# Substitutions in a minibinder against a STAS domain protein

The target is a STAS domain-containing protein from Arthrobacter.

Target sequence: MRELRSGAVPAARSKLKVMVRLDVDMAAAHIRIRGTVTERNLGAVYAVVRRACTFAGGMAVVLDLRQAVVGAVPMADLHSARRTGQLPPATGPASVPCRLEVLEPAAA

Starting binder sequence: PFKIKIEFKDGIYVAKIKSDDGNELSAKYYRRGGHQYFDMTLDFDDDVSEEEIEEMLEIMLFFADLMARLA

Co-folded model of the target and the binder:
Amino acid sequence: MRELRSGAVPAARSKLKVMVRLDVDMAAAHIRIRGTVTERNLGAVYAVVRRACTFAGGMAVVLDLRQAVVGAVPMADLHSARRTGQLPPATGPASVPCRLEVLEPAAA
Amino acid sequence: PFKIKIEFKDGIYVAKIKSDDGNELSAKYYRRGGHQYFDMTLDFDDDVSEEEIEEMLEIMLFFADLMARLA
């Protein structure tokens, strides 16, 4: 079975570009994603969201997926996080509270 | 290991981190309209480890926090 790795594969579709703006005075973060969000890279997406969310005593986060392709499983996971206001833990013992909004990919 | 470059120019801090695997984080700190902004762009492969992203963010957001405190 072939793993999805860099090499001679059309890797341009395997990269994520994440653009973050933190407005310190408004305690607001905007995270825009381009590329494909998969089960494999969802943890990296959550890492960015967690760090933005906890920056400077806490920030409200908008995760902008309108220019991304998002797999069904990652999308469901992200909606669960938005609904509960809890992000998966990274290294700590508990989930991370986060005021998260998600802007979904455009319908085909 | 990471290669790190930081510049201060015209009241704007600009930083870049590159890993050996080609994952990149670039950032800019600036003030505009009475607000402090910290903009980051991350470019990473699909198989990047969560630990590597956390490490890059820890470095960059340490500086962001320092800038915000000194302002």
């Amino acid at each position: 079975m072939r793993e999805l790795r860099s090499g001679a594969v059309p890797a341009a579709r395997s990269k994520l570009k994440v653009m973050v703006r933190l407005d310190v005075d408004m305690a607001a973060a905007h995270i825009r994603i381009r590329g494909t969000v998969t089960e494999r890279n969802l943890g990296a997406v959550y890492a960015v969201v967690r760090r933005a969310c906890t920056f400077a005593g806490g920030m409200a986060v908008v995760l902008d997926l309108r220019q991304a392709v998002v797999g069904a499983v990652p999308m469901a996971d992200l909606h669960s996080a938005r609904r509960t206001g809890q992000l998966p833990p990274a290294t700590g013992p508990a989930s991370v509270p986060c005021r998260l909004e998600v802007l979904e990919p455009a319908a085909a | 290991p990471f290669k790190i470059k930081i510049e201060f120019k015209d009241g704007i801090y600009v930083a870049k981190i590159k890993s050996d695997d080609g994952n990149e984080l670039s950032a800019k700190y600036y003030r505009r309209g009475g607000h402090q902004y910290f903009d980051m762009t991350l470019d990473f492969d699909d198989d990047v480890s969560e630990e590597e992203i956390e490490e890059m963010l820890e470095i960059m957001l340490f500086f962001a926090d320092l800038m915000a405190r000194l302002a």

Every structure and binding outcome described here is a computational prediction, not a measurement.

## Round 1

In the starting binder, the first parent, Phe44 touches target Leu16, Val18 and Ala44, Glu50 pairs with target Arg50, and Leu57 and Leu61 meet target Arg51. What follows from changing phenylalanine 44 to tyrosine, glutamate 50 to serine, leucine 57 to alanine and leucine 61 to arginine?

Result: Predicted affinity falls, so the parent stays. Tyr44 keeps the old contacts, but Ser50 loses the salt bridge and Ala57 no longer reaches target Val48, both plausible costs.

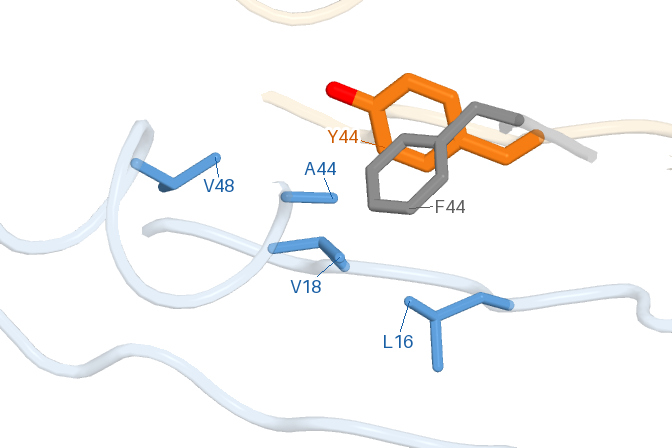
Phenylalanine 44 (gray) to tyrosine (orange), with target Leu16, Val18, Ala44 and Val48 in blue. Throughout, dashed lines are the polar contacts of just the one model drawn; the text counts only contacts that most of the models share.

## Round 2

Binder Asp43 rests against target Lys17, while Asp47 and Glu58 graze target Arg40 and Arg51. What happens on changing aspartate 43 to serine, aspartate 47 to glutamate and glutamate 58 to aspartate?

Result: Predicted affinity holds about level, and nothing is kept. Asp58 gains a salt bridge to target Arg51, perhaps offsetting one lost at target Lys15.

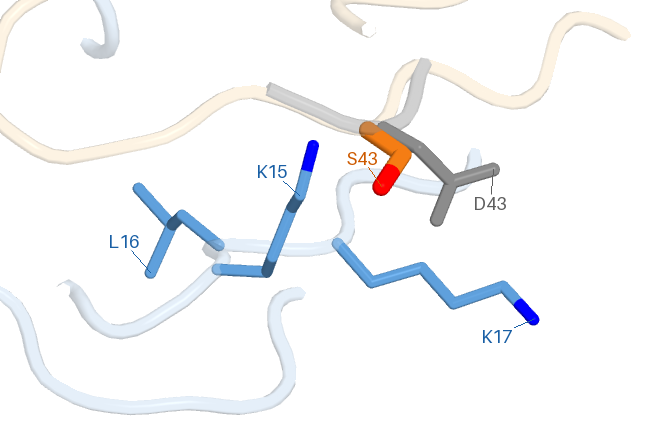
Aspartate 43 to serine, beside target Lys15, Leu16 and Lys17.

## Round 3

Binder Asp39 pairs with target Arg21, Leu42 and Asp43 touch target Val18 and Lys17, and Glu58 grazes target Arg51. How do aspartate 39 to tyrosine, leucine 42 to alanine, aspartate 43 to glutamate and glutamate 58 to valine fare?

Result: The variant ranks worse. Glu43 pairs with target Lys17, but this probably cannot repay the lost Arg21 salt bridge and Val18 packing.

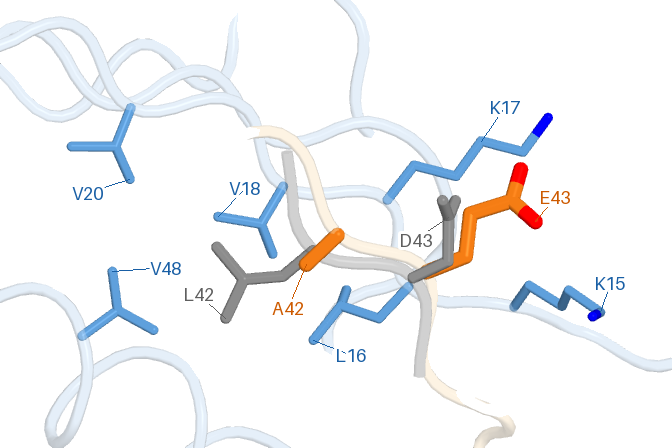
Leucine 42 to alanine and aspartate 43 to glutamate, near target Lys17, Val18 and Val20.

## Round 4

Binder Leu42 touches target Val18, and Leu61 lies against target Arg51 and Phe55. What comes of changing leucine 42 to tyrosine and leucine 61 to phenylalanine?

Result: The ranking hardly moves, and the parent stays. The rings additionally reach target Val48, Leu22 and Ala52, but packing lost at target Val20 and Arg21 may cancel any benefit.

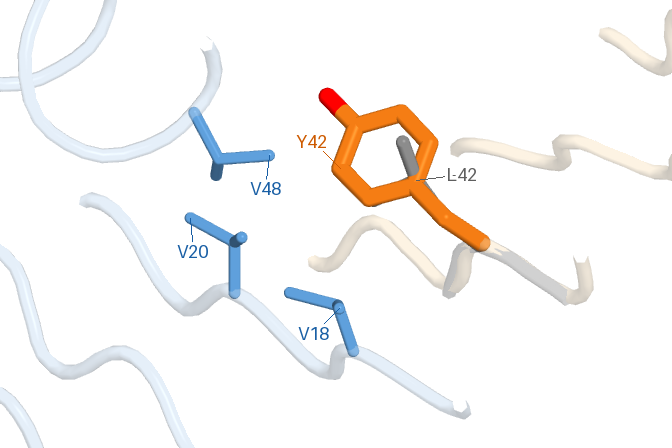
Leucine 42 to tyrosine, with target Val18, Val20 and Val48.

## Round 5

Along the binder's fourth strand, Gln36 contacts target Val24 and Asp25, Thr41 touches target Lys17, and Phe44 meets target Leu16, Val18 and Ala44. What is the effect of glutamine 36 to arginine, threonine 41 to asparagine and phenylalanine 44 to leucine?

Result: A predicted gain makes this the new parent. Arg36 keeps the backbone hydrogen bonds and adds a salt bridge to target Asp25. That pair is a plausible cause, since the other two positions lose packing, but no substitution is tested alone.

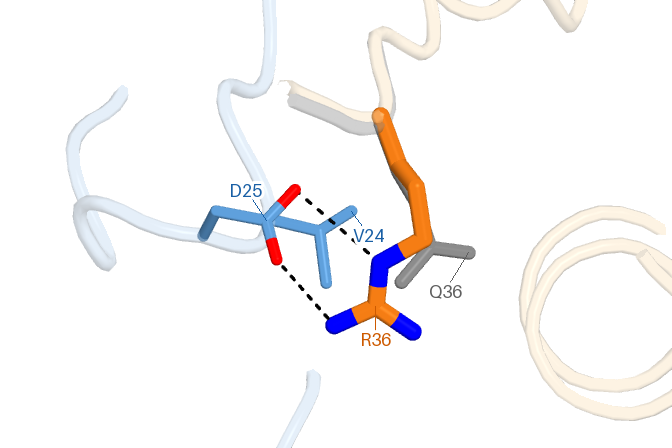
Glutamine 36 to arginine, beside target Val24 and Asp25.

## Round 6

Binder Leu44 bonds to target Leu16 through the backbone, and Glu50 and Glu54 both pair with target Arg50. Where do leucine 44 to serine, glutamate 50 to glutamine and glutamate 54 to proline leave the design?

Result: It ranks worse. Both Arg50 salt bridges vanish, which likely outweighs a new one from binder Glu58 to target Arg51. Proline, lacking a backbone amide hydrogen, may also strain the helix.

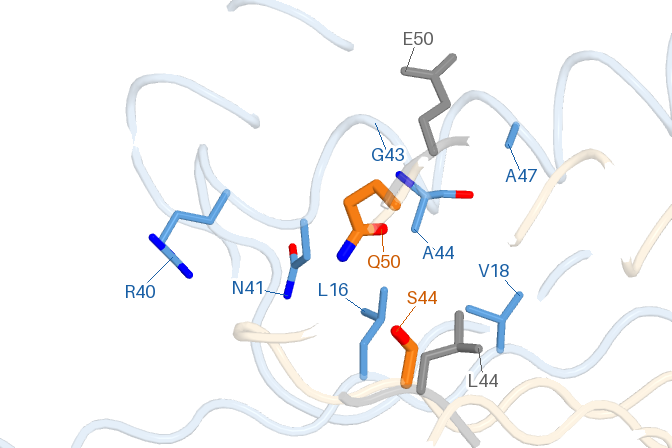
Glutamate 50 to glutamine and leucine 44 to serine, near target Leu16, Gly43 and Ala44.

## Round 7

Binder His35 hydrogen-bonds to target Asp23, while Leu42, Asp47 and Ile53 touch target Val18, Arg40 and Ala47 respectively. What follows from histidine 35 to arginine, leucine 42 to phenylalanine, aspartate 47 to glutamate and isoleucine 53 to valine?

Result: Predicted affinity rises, and all four carry forward. Arg35 and Glu47 form salt bridges with target Asp23 and Arg40. Phe42 spans target Val18, Val20 and Val48, and Val53 adds target Ala44. Charge pairing and nonpolar packing may both contribute.

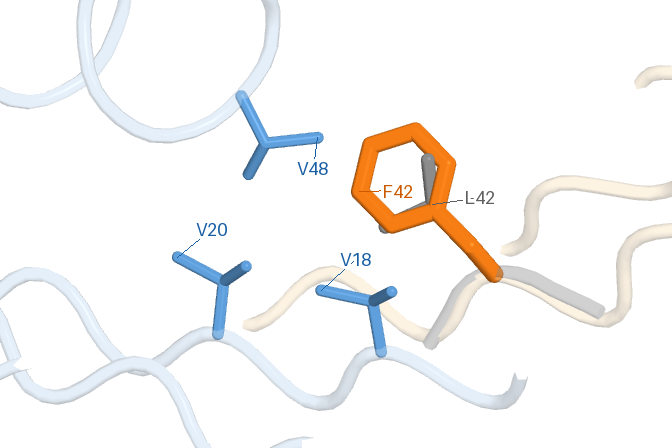
Leucine 42 to phenylalanine, among target Val18, Val20 and Val48.

## Round 8

Binder Met40 touches target Val20, Asp46 bonds to the backbone of target Ser14, Glu47 pairs with target Arg40, and Glu58 grazes target Arg51. How do methionine 40 to leucine, aspartate 46 to proline, glutamate 47 to aspartate and glutamate 58 to aspartate fare?

Result: The variant roughly ties with the parent, which stays. Pro46 loses the Ser14 hydrogen bond, while the new aspartates add possibly compensating salt bridges to target Arg13 and Arg51.

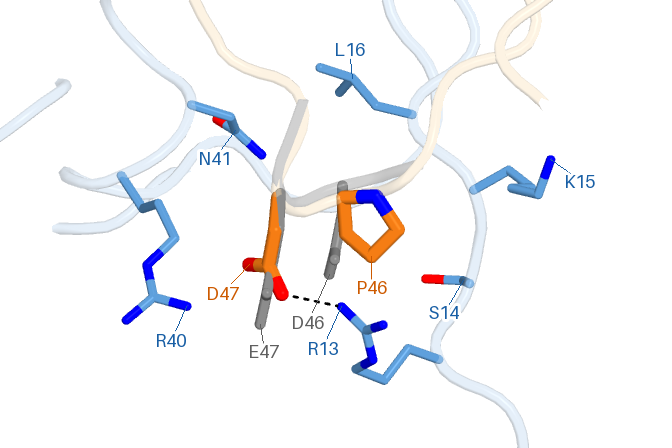
Aspartate 46 to proline and glutamate 47 to aspartate, near target Arg13, Ser14 and Arg40.

## Round 9

Binder Leu44 sits against target Leu16, and Glu50 pairs with target Arg50. What happens with leucine 44 to glutamine and glutamate 50 to arginine?

Result: The predicted loss is large. Gln44 touches target Ala44 instead of the Leu16 side chain, and binder position 50 loses its salt bridge. A polar group among nonpolar neighbours and a positive charge near arginine are both likely costs.

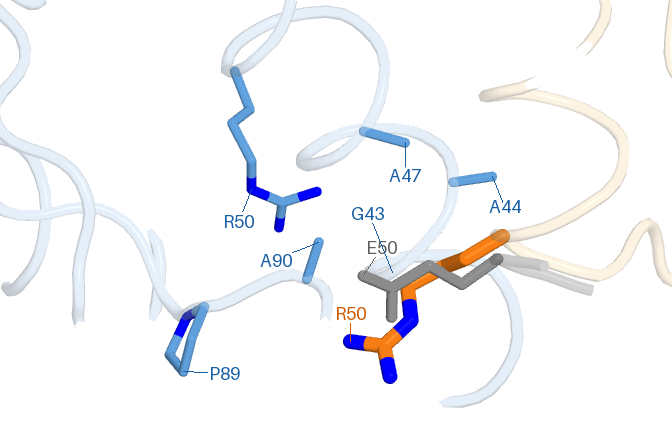
Glutamate 50 to arginine, with target Gly43, Ala44 and Arg50.

## Round 10

Binder Tyr37 lies across target Arg21 and Asp23, Asp43 pairs with target Lys15, and Val53 touches target Ala44 and Ala47. What do tyrosine 37 to glutamate, aspartate 43 to asparagine and valine 53 to threonine do?

Result: Predicted affinity falls sharply. Glu37 sits close to target Asp23 and probably repels it, and Asn43 loses the salt bridge. Thr53 keeps its contacts but brings a hydroxyl to a nonpolar patch.

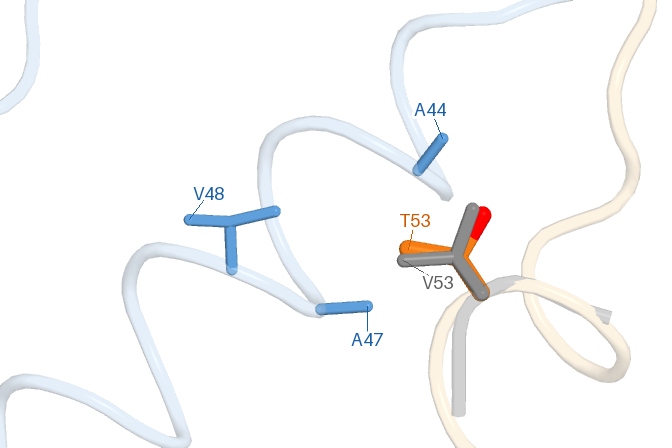
Valine 53 to threonine, beside target Ala44, Ala47 and Val48.

## Round 11

Binder Tyr30 hydrogen-bonds to target Arg21, Leu44 touches target Leu16, and Arg36 and Glu50 pair with target Asp25 and Arg50. What comes of tyrosine 30 to phenylalanine, arginine 36 to glutamate, leucine 44 to glutamate and glutamate 50 to lysine?

Result: The variant ranks far worse. Its placement on the target is too uncertain to read contacts from, though reversing the binder's charge in two salt bridges is a reasonable suspect.

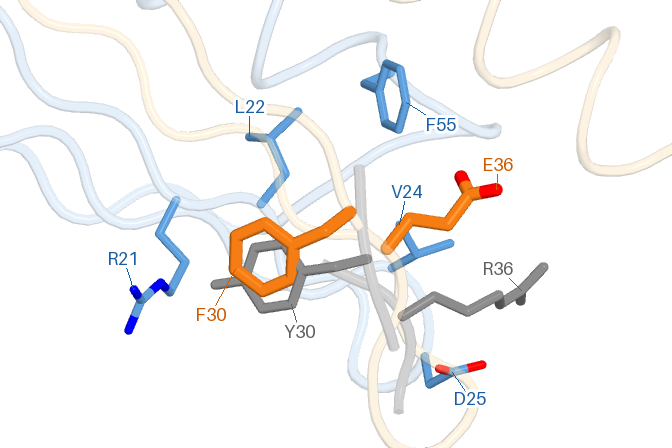
Arginine 36 to glutamate and tyrosine 30 to phenylalanine, overlaid on the parent's pose near target Arg21, Val24 and Asp25.

## Round 12

Binder Arg36 pairs with target Asp25, Phe38 touches target Leu22, and Phe42 covers target Val18, Val20 and Val48. How does the design respond to arginine 36 to lysine, phenylalanine 38 to arginine and phenylalanine 42 to isoleucine?

Result: A large predicted loss follows. Lys36 preserves the salt bridge, so suspicion falls on Arg38, now a charge against nonpolar target Leu22 and Phe55, and on Ile42, which misses Val20.

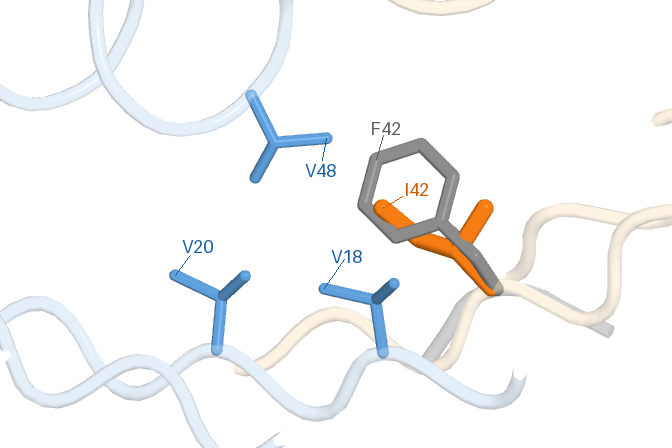
Phenylalanine 42 to isoleucine, with target Val18, Val20 and Val48.

## Round 13

Binder Asp39 pairs with target Arg21, while Val53, Leu57 and Leu61 line the target from Ala44 to Phe55. What follows from aspartate 39 to glycine, valine 53 to isoleucine, leucine 57 to asparagine and leucine 61 to tryptophan?

Result: Predicted affinity falls steeply. Trp61 reaches target Leu22, but Gly39 loses the salt bridge and Asn57 leaves target Val48. Flexible glycine may also loosen the strand.

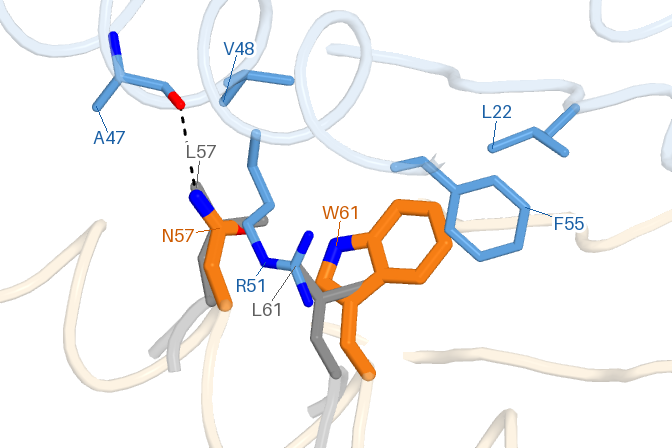
Leucine 57 to asparagine and leucine 61 to tryptophan, near target Leu22, Val48, Arg51 and Phe55.

## Round 14

Binder Phe42 covers target Val18, Val20 and Val48, Asp46 and Glu47 engage target Ser14 and Arg40, and Glu58 grazes target Arg51. What about phenylalanine 42 to leucine, aspartate 46 to proline, glutamate 47 to aspartate and glutamate 58 to aspartate?

Result: Predicted affinity is essentially unchanged, and the parent stays. Leu42 keeps only Val18, while Asp58 pairs with target Arg51. The similarity to round 8 suggests the ring at 42 is not essential.

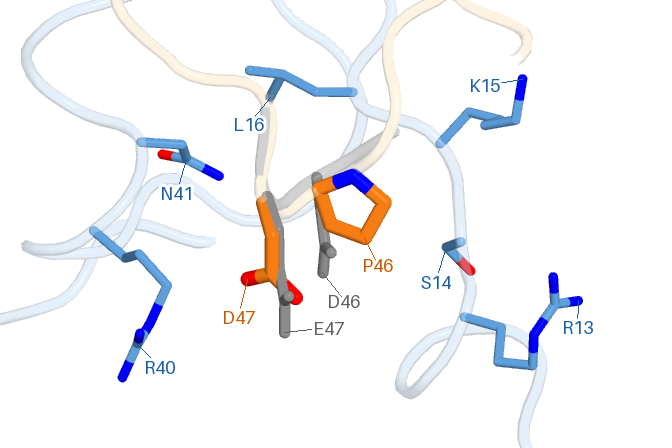
Aspartate 46 to proline and glutamate 47 to aspartate, beside target Arg13, Ser14 and Arg40.

## Round 15

Binder Arg36 and Asp43 pair with target Asp25 and Lys15, and Leu44 touches target Leu16. What happens with arginine 36 to glutamine, aspartate 43 to glutamate and leucine 44 to methionine?

Result: This ranks worse. Glu43 switches to target Lys17, and Met44 retains Leu16. The likelier costs are the missing Asp25 salt bridge and binder Phe42 losing its valine packing.

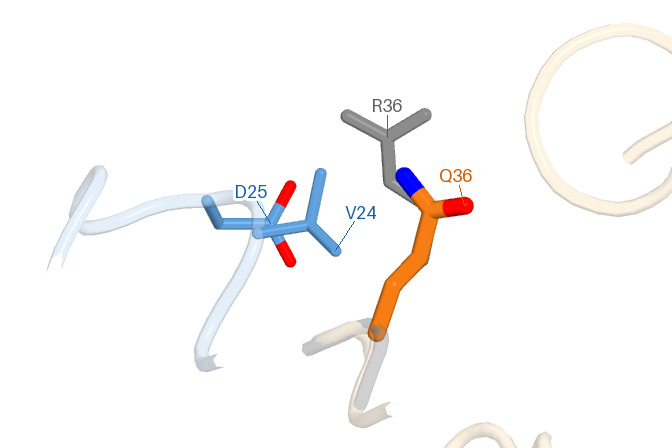
Arginine 36 to glutamine, with target Val24 and Asp25.

## Round 16

Binder Arg32 lies near target Arg21, Arg35 pairs with target Asp23, Leu44 touches target Leu16, and Glu54 bridges target Arg50 and Arg51. How do arginine 32 to glutamate, arginine 35 to leucine, leucine 44 to methionine and glutamate 54 to tryptophan fare?

Result: They bring a predicted loss. Glu32 turns a like-charge encounter into a salt bridge, apparently too little to replace those lost at binder positions 35 and 54.

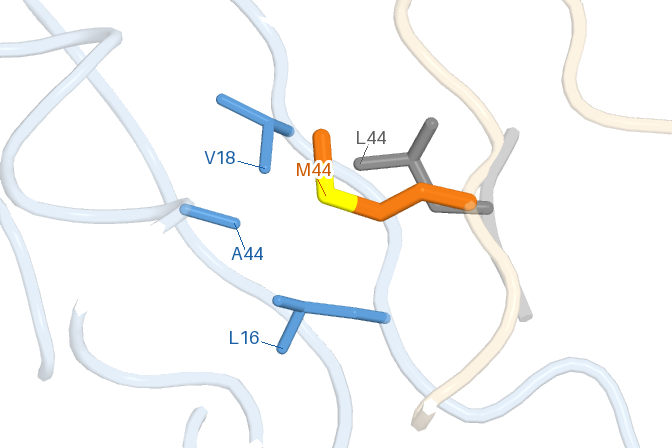
Leucine 44 to methionine, near target Leu16, Val18 and Ala44.

## Round 17

Binder Phe42 meets target Val18, Val20 and Val48, and Glu54 pairs with target Arg50 and Arg51. What is the effect of phenylalanine 42 to tyrosine and glutamate 54 to lysine?

Result: Predicted affinity falls. Tyr42 keeps the same contacts, whereas Lys54 loses the salt bridges, making the charge reversal the more probable cause.

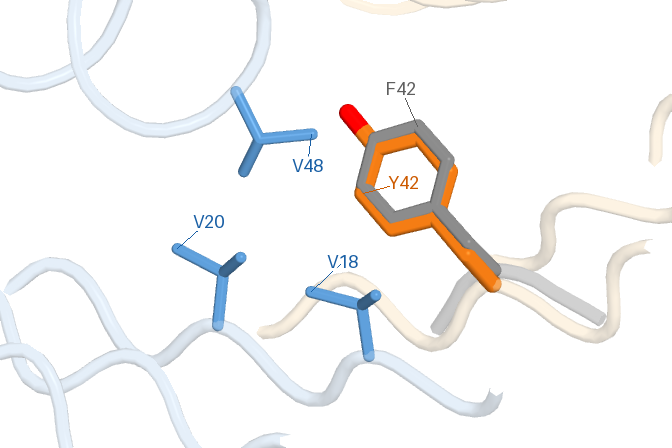
Phenylalanine 42 to tyrosine, among target Val18, Val20 and Val48.

## Round 18

Binder Gly34 skims target Asp25, while Asp39 and Glu50 pair with target Arg21 and Arg50. What comes of glycine 34 to threonine, aspartate 39 to glutamate and glutamate 50 to aspartate?

Result: The design ranks far worse. Both acids lose their salt bridges, with Glu39 now touching target Met19 and Asp50 bonding to the backbone of target Ala44. Side-chain length seems to matter, although replacing a loop glycine could also hurt.

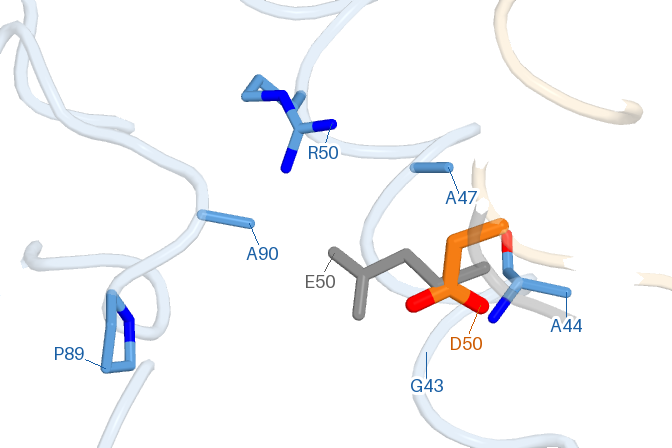
Glutamate 50 to aspartate, beside target Gly43, Ala44 and Arg50.

## Round 19

Binder Leu61 touches target Arg51 and Phe55, while Ala64 has no consistent target contact. What follows from leucine 61 to methionine and alanine 64 to methionine?

Result: Predicted affinity rises, and both substitutions are kept. Met61 preserves the old contacts and Met64 reaches target Phe55, suggesting that the flexible nonpolar pair covers this ring more fully.

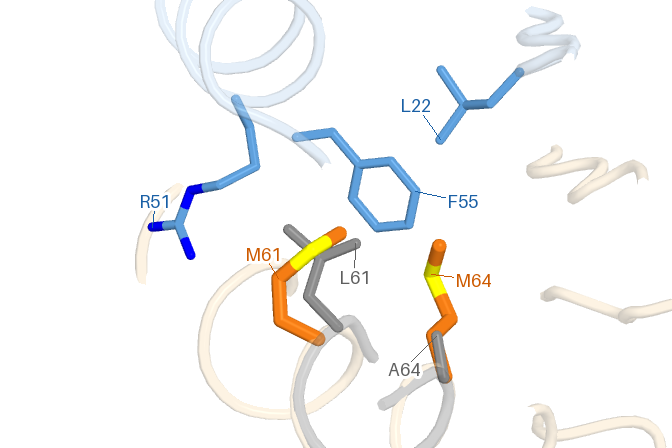
Leucine 61 to methionine and alanine 64 to methionine, with target Leu22, Arg51 and Phe55.

## What the target wants from a binder

The best design combines rounds 5, 7 and 19. It ranks far better than the start, with a confidently predicted interface.

Final sequence: PFKIKIEFKDGIYVAKIKSDDGNELSAKYYRRGGRRYFDMNFDLDDEVSEEEVEEMLEIMMFFMDLMARLA

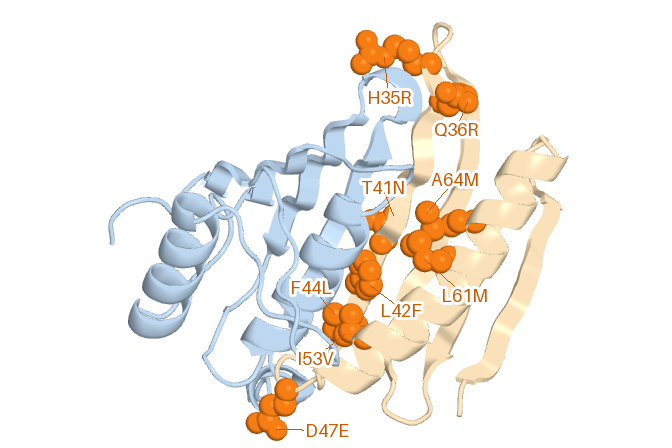
The final complex, with the target pale blue, the binder pale orange and side chains that differ from the start as orange spheres.

The predictions favor a binder strand and adjoining loop, positions 36 to 46, whose backbone pairs with the target from Val24 to Ser14. Its nonpolar side chains, Phe38, Met40, Phe42 and Leu44, meet target Leu22, Val20, Val18 and Leu16, and leucine appears tolerable at 40 and 42. Complementary charges surround them: binder Arg35 and Arg36 face target Asp23 and Asp25, while binder Asp39, Asp43, Asp45 and Glu47 face target Arg21, Lys15, Arg13 and Arg40.

On the binder helix, the predictions favor glutamates at 50 and 54 for target Arg50, nonpolar residues at 53 and 57 for target Ala44, Ala47 and Val48, and methionines at 61 and 64 for target Phe55.

Because substitutions came in groups, individual preferences remain inferences. With that caution, the predictions disfavor reversing paired charges, altering the acid lengths at binder positions 39 and 50, placing an acid at 37, and putting polar or charged side chains at 38, 44 or 57.